Side-chain edits to a minibinder against a thioesterase domain-containing protein

A site made largely of loops and short helical stretches, with nonpolar side chains scattered among charged and polar ones, poses a problem of balance. A binder must cover the nonpolar groups without stripping water from charges and backbone groups for which it offers no partner. Such a site is found here on a thioesterase domain-containing protein from Alphaproteobacteria, and the binder is a minibinder of 65 residues.

Target sequence: MDNKKTNTDFLDNGYSIPYPEDPFEMNSGPFYVGEGNNGETIVSLEVTRTQCNSGLVAHGGLLMTLADLAVCHEAIKNLENVRALTVSLTANFLKPADEGTLLKAFPKINHRTKRTAFMEAYILADEEKVFTCTSVIRLISSA

Starting binder sequence: MRFRFMYRNFHFLGDIDDSGNVVVLVENKGKYLSADDEAKVKRNAVTVAASPGRTAKTVTIEYAQ

Backbone model:
């Protein structure tokens, strides 16, 4: 805790926990959403021991969760009363990310209709790309 | 200790003191939560404020103008 980024550290950089009601994201993360210098969405966390596989690198499941959160959030963040449901997510794991590295996921909307968002994302570990994906997100009106 | 979270397009800045008193500021000016949403936000604030050695005891919601 003391040597790793915490909620307070991310707060000082304008980051927020996006879905505190999501028990999986809170237990596997937490993950922090903020904006880059050009207003782009970034979802970030620092890799902890419990988020690693037996080789002490970020678990592939952690990277998948980070990417899923990133594409779902980007797909709905400017919409009211809309939930995101992941239809598909196809990923490539390019390089390992060590315990203690700062992960940043960068989602992008490729195309959006009323009911569907076609997304992509990549993850940097510090400054190296470690993960890419494409995803299809169903947009569900909840009101 | 301060923290930040979201709920339904609302943005919250929380602070928990050493006695476990939590104050949550709704940062969306002029926007108000329903009573049901306030209850959910209070529960979410307890979850976000939780950390080793610190337990939320009370939660109060305040609104930016």

All structures and effects on binding described here are computed predictions, and none has been measured.

In the starting model, the binder's first strand lies along a target loop, with binder R4 and M6 forming backbone hydrogen bonds to target I17. The binder's helix adds contacts through N44, T47 and V48. Each variant is compared with the template, the best design so far, which is initially the starting design. All edits are to the binder.

(1) M to E at position 6 scores below the template. Binder M6 rests against target S16, P18 and V33, whereas the variant cannot be placed reliably on the target. A carboxylate is probably costly to bury against the nonpolar proline and valine.

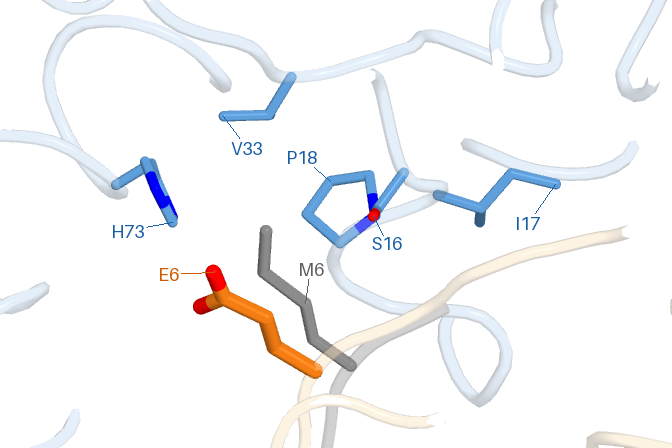
M to E at position 6, overlaid on the template's pose near target S16, P18 and V33, with the old side chain gray, the new one orange and target residues blue. Each close-up shows one of several predicted models, with close polar atoms joined by dashes; the discussion ignores those that don't recur across predictions.

(2) N to R at position 44 is predicted to weaken binding. In the template, this helix residue lies against target P20 and E21. Arginine might seem a natural partner for the glutamate, but no dependable pose emerges to support a salt bridge. A long, charged side chain may be a poor cover for the proline ring.

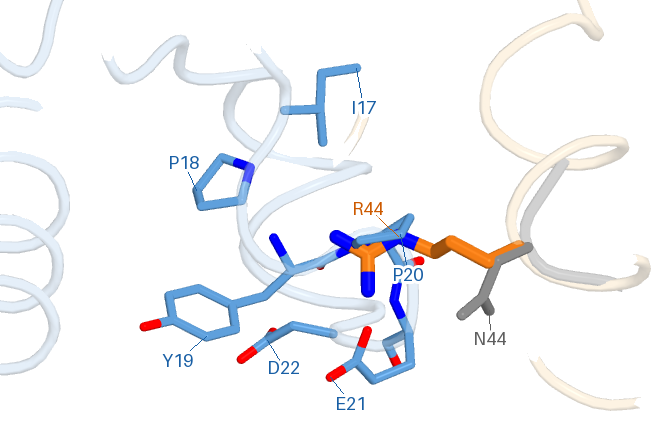
N to R at position 44, overlaid on the template's pose near target P20, E21 and D22.

(3) The variant with R to F at position 2, F to S at position 3 and M to Y at position 6 scores below the template. Along the template's first strand, R2 meets target L11, F3 only grazes target N7 and L11, and M6 covers target S16, P18 and V33. The variant's placement is uncertain, and the loss cannot be assigned to any one edit.

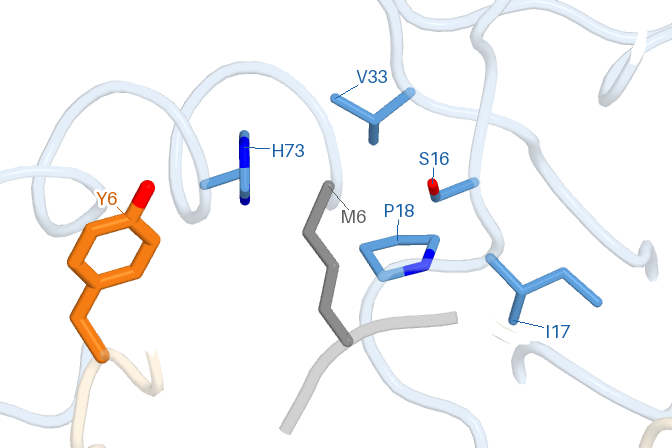
M to Y at position 6, overlaid on the template's pose near target S16, P18 and V33.

(4) N to L at position 44, together with S to A at position 51, is expected to enhance affinity. Binder L44 contacts target P20 and E21, as the asparagine does, and plausibly offers the proline a better nonpolar surface. Position 51 has no persistent target contact before or after, although alanine generally favors a helix, so either edit could contribute. Binder V48 meanwhile loses its contact with target I17. Both edits are carried into the new template.

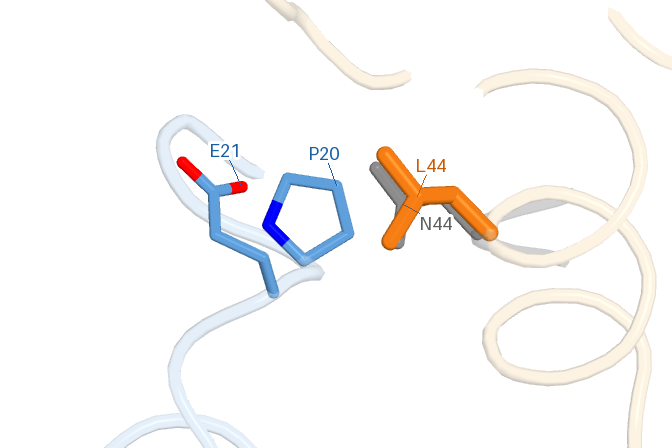
N to L at position 44, with target P20 and E21.

(5) With R to Y at position 4, the binder is predicted to bind much more weakly. In the current template, binder R4 lies along target G14 and S16 while its backbone pairs with target I17. Tyrosine has the same backbone groups, yet the variant has no well-defined pose. This suggests that the side chain matters too, perhaps because a flexible hydrogen-bond donor suits the loop better than a rigid ring.

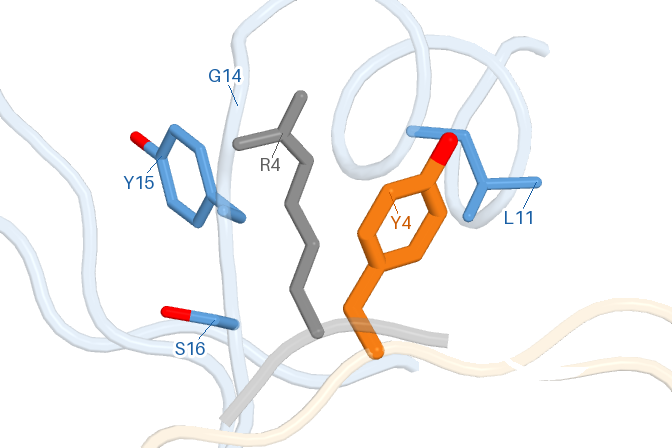
R to Y at position 4, with target L11, G14, Y15 and S16.

(6) Combining R to N at position 2 with F to L at position 5 gives a variant that scores far below the template. Binder R2 only brushes target L11 and D12 at this stage, while binder F5 sits against target I17 and P20. Loss of the aromatic ring from that nonpolar patch is a plausible cause, but the edits are not separated and the modelled complex is unreliable.

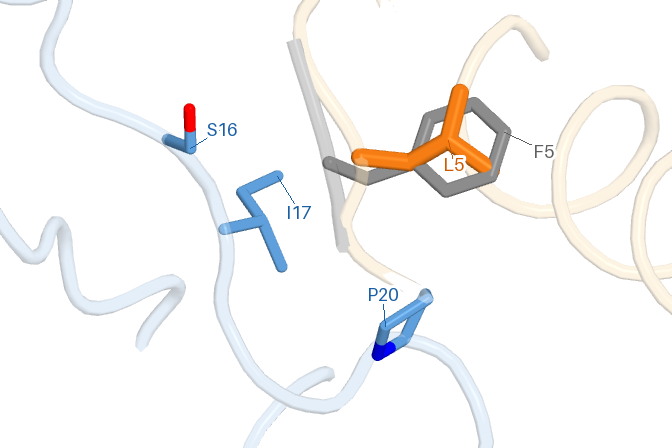
F to L at position 5, overlaid on the template's pose near target S16, I17 and P20.

(7) R to E at position 4 and Y to F at position 7 are together expected to reduce affinity sharply. The first reverses the charge beside target G14 and S16, and the second removes the hydroxyl from a ring that contacts target E21. No trustworthy pose results. Glutamate may be unwelcome among the loop's carbonyl oxygens, though the lost hydroxyl could also matter.

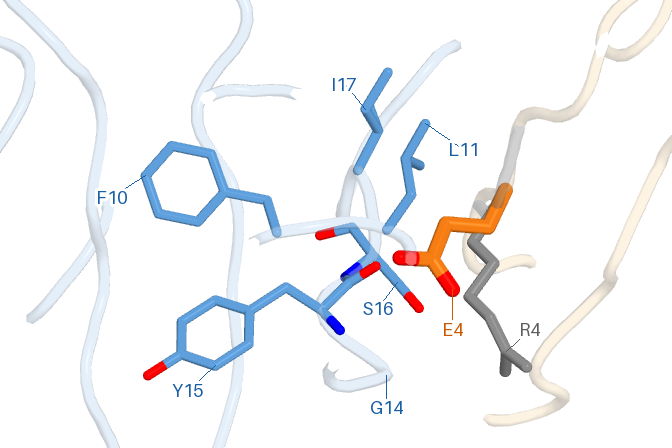
R to E at position 4, overlaid on the template's pose near target L11, G14, S16 and I17.

(8) R to L at position 4 scores far below the template. The arginine's contacts with target G14 and S16 give way to an unresolved interface. Since an aliphatic and an aromatic replacement each fare poorly on their own, nonpolar bulk appears to be no substitute for arginine's reach, charge or hydrogen bonding.

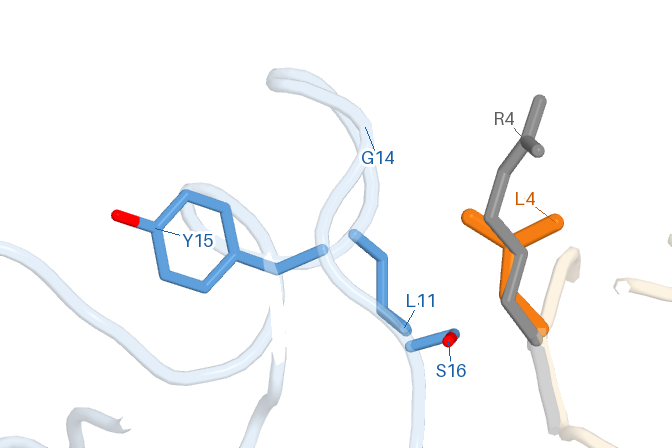
R to L at position 4, with target L11, G14, Y15 and S16.

(9) A variant carrying F to I at position 5, M to Q at position 6 and L to K at position 44 is predicted to bind far more weakly. The original residues together cover target I17, P18, P20 and V33, and their replacements cannot be located with confidence. Removing a ring and adding polar groups probably spoils the match to this nonpolar surface, although each edit's share is unknown.

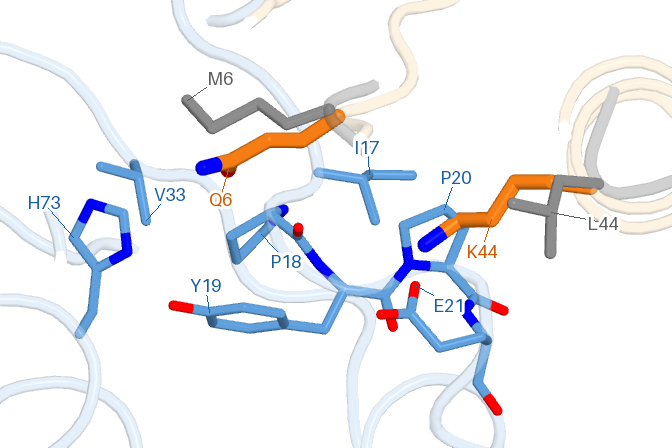
M to Q at position 6 and L to K at position 44, overlaid on the template's pose near target P18, P20, E21 and V33.

(10) F to M at position 5, paired with M to Y at position 6, scores far below the template. The pair in effect moves an aromatic ring from the position facing target I17 and P20 to the one facing target S16, P18 and V33, and the binding mode becomes uncertain. Neighbouring strand residues point in opposite directions, so similar overall composition need not preserve the fit on either face.

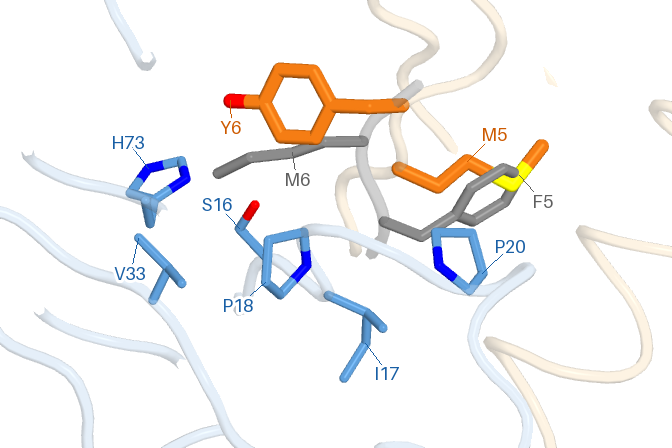
M to Y at position 6 and F to M at position 5, with target I17, P18, P20 and V33.

(11) M to L at position 6 is expected to reduce affinity. Leucine keeps the nonpolar character of the residue that meets target S16, P18 and V33, but the variant finds no convincing placement. Taken with variant 1, this suggests that the position depends on methionine's unbranched, flexible shape as well as its low polarity.

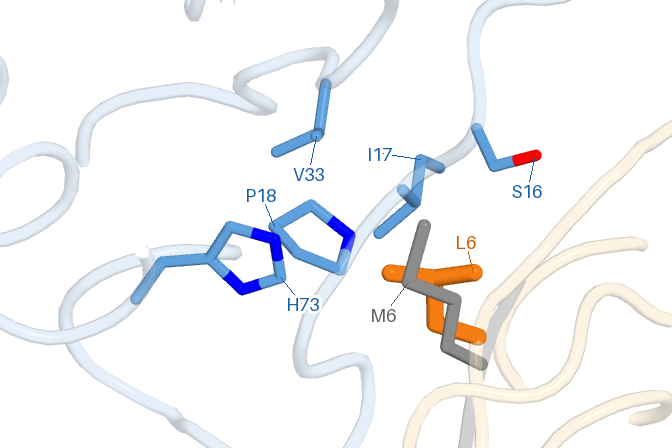
M to L at position 6, with target S16, P18, V33 and H73.

(12) R to W at position 4, M to L at position 6 and Y to K at position 7 jointly give much weaker predicted binding. They replace the side chains that meet target G14, S16, P18, E21 and V33, and no new contacts can be established. The edit at position 6 is already unfavorable alone, so the larger loss here suggests a further cost from one or both of the others.

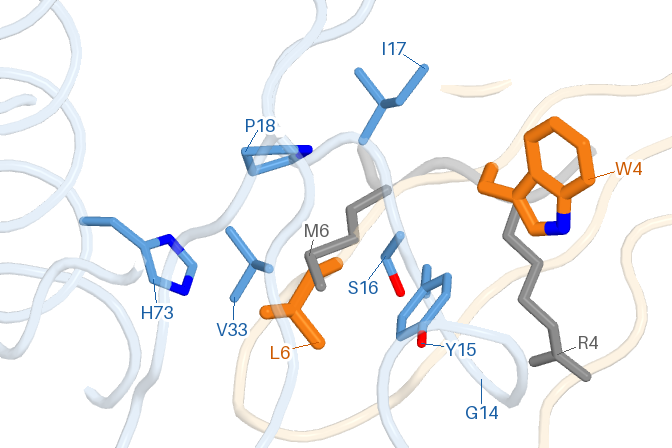
R to W at position 4 and M to L at position 6, with target G14, S16, P18 and V33.

(13) The combination of R to S at position 4, N to V at position 9 and L to D at position 44 scores far below the template. Binder N9, in a loop, makes only glancing contact with target K77, L79 and E80. Serine lacks the arginine's reach along target G14 and S16, and aspartate would bring a negative charge close to target E21. These are possible causes only, as the edits come together and the pose is unsettled.

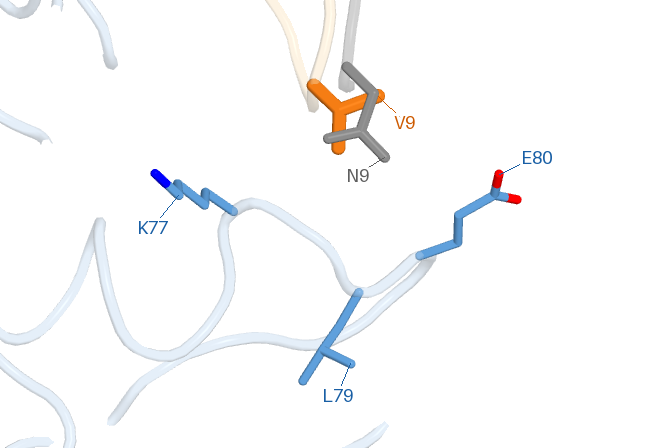
N to V at position 9, overlaid on the template's pose near target K77, L79 and E80.

(14) With P to F at position 52, the binder is predicted to bind much more tightly. The proline, in the binder's helix, has no lasting contact with the target, whereas phenylalanine reaches target N7, I17 and P30. Binder R2 also gains a backbone hydrogen bond to target N7, and binder R4 a hydrogen bond to the backbone of target L11, while binder V48 loses contact with target P20. The ring probably fills an unused, partly nonpolar space, and removing proline may also steady the helix. This variant becomes the template.

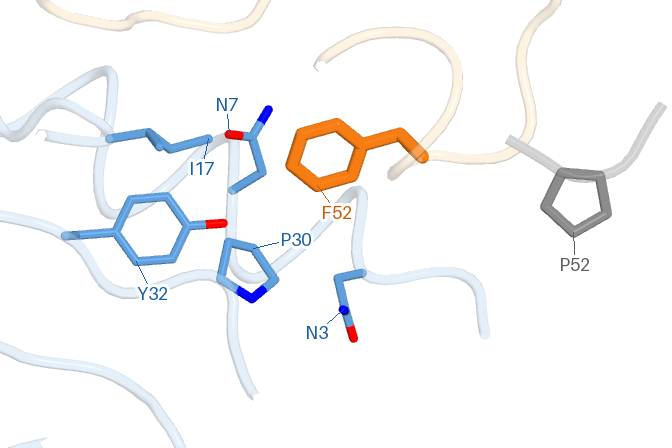
P to F at position 52, with the earlier binder overlaid on the new pose near target N7, I17, P30 and Y32.

(15) M to F at position 1, H to K at position 11 and R to Y at position 54 together score above the template. Binder R54, in a loop, holds a positive charge near target K4, and tyrosine replaces that likely repulsion with packing against the lysine. Binder F1 keeps the methionine's contact with target K4 and adds target N7. Position 11, on the second strand, only skims target S16 in either form. The contacts point to positions 1 and 54, but no edit is isolated, and all three pass into the template.

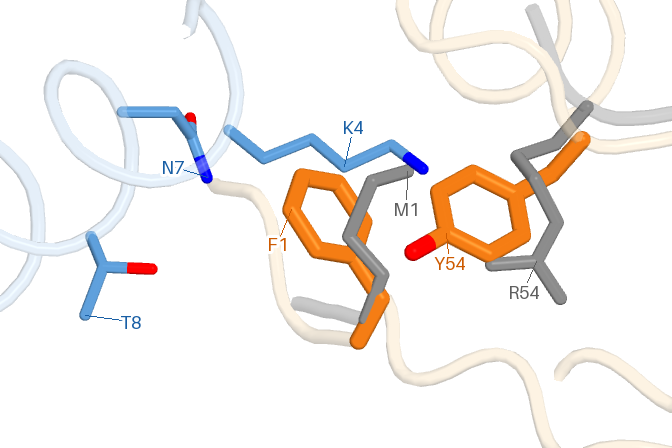
M to F at position 1 and R to Y at position 54, with target K4, N7 and T8.

(16) R to Y at position 2, Y to D at position 7 and F to Y at position 52 are expected to reduce affinity greatly in combination. In the template, binder R2 lies against target L11 and forms a salt bridge with target D12, a charge pairing that tyrosine cannot keep. Aspartate at position 7 would sit near the like-charged target E21, and position 52 would gain a hydroxyl where its ring meets target N3, N7 and I17. Without a reliable pose or separate variants, any of these could be responsible.

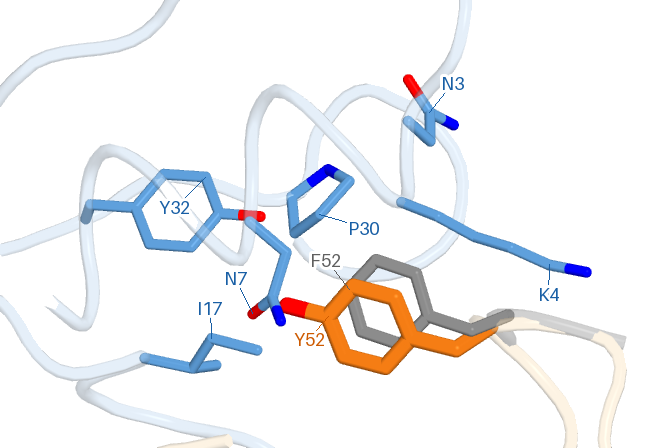
F to Y at position 52, overlaid on the template's pose near target N3, N7, I17 and P30.

The best design overall is variant 15, which differs from the start by carrying F1, K11, L44, A51, F52 and Y54. It scores far above the starting design, and its interface is predicted with confidence.

Final binder sequence: FRFRFMYRNFKFLGDIDDSGNVVVLVENKGKYLSADDEAKVKRLAVTVAAAFGYTAKTVTIEYAQ

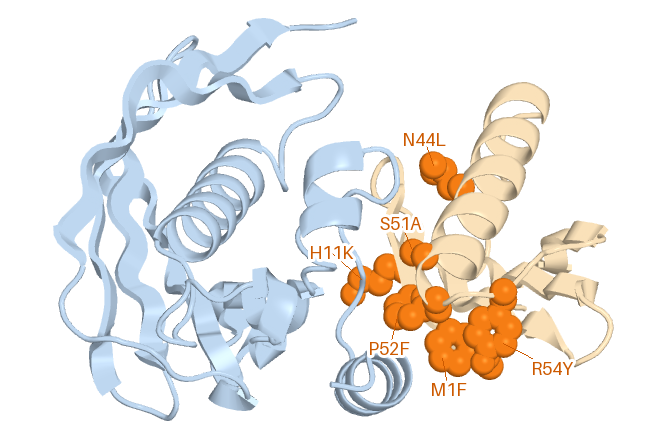
The final complex, with the target pale blue, the binder pale orange and side chains that differ from the start as orange spheres.

The predictions favor a binder whose first strand pairs with the backbone of target I17 through positions 4 and 6. On that strand they favor arginine at position 4, hydrogen bonding to the backbone of target L11, and flexible, nonpolar methionine at position 6, against target S16 and P18. In the helix they favor phenylalanine at position 52, beside target N3, N7 and I17. Single edits support each of these preferences.

Combined edits give less direct support for phenylalanine at position 5 and leucine at position 44 around target P20, arginine at position 2 opposite target D12, and uncharged aromatic residues at positions 1 and 54 beside target K4. The predictions argue against replacing binder R4 with aromatic or aliphatic bulk, placing an acidic or branched side chain at position 6, and introducing charge at position 44. Positive charge close to target K4 is probably also best avoided.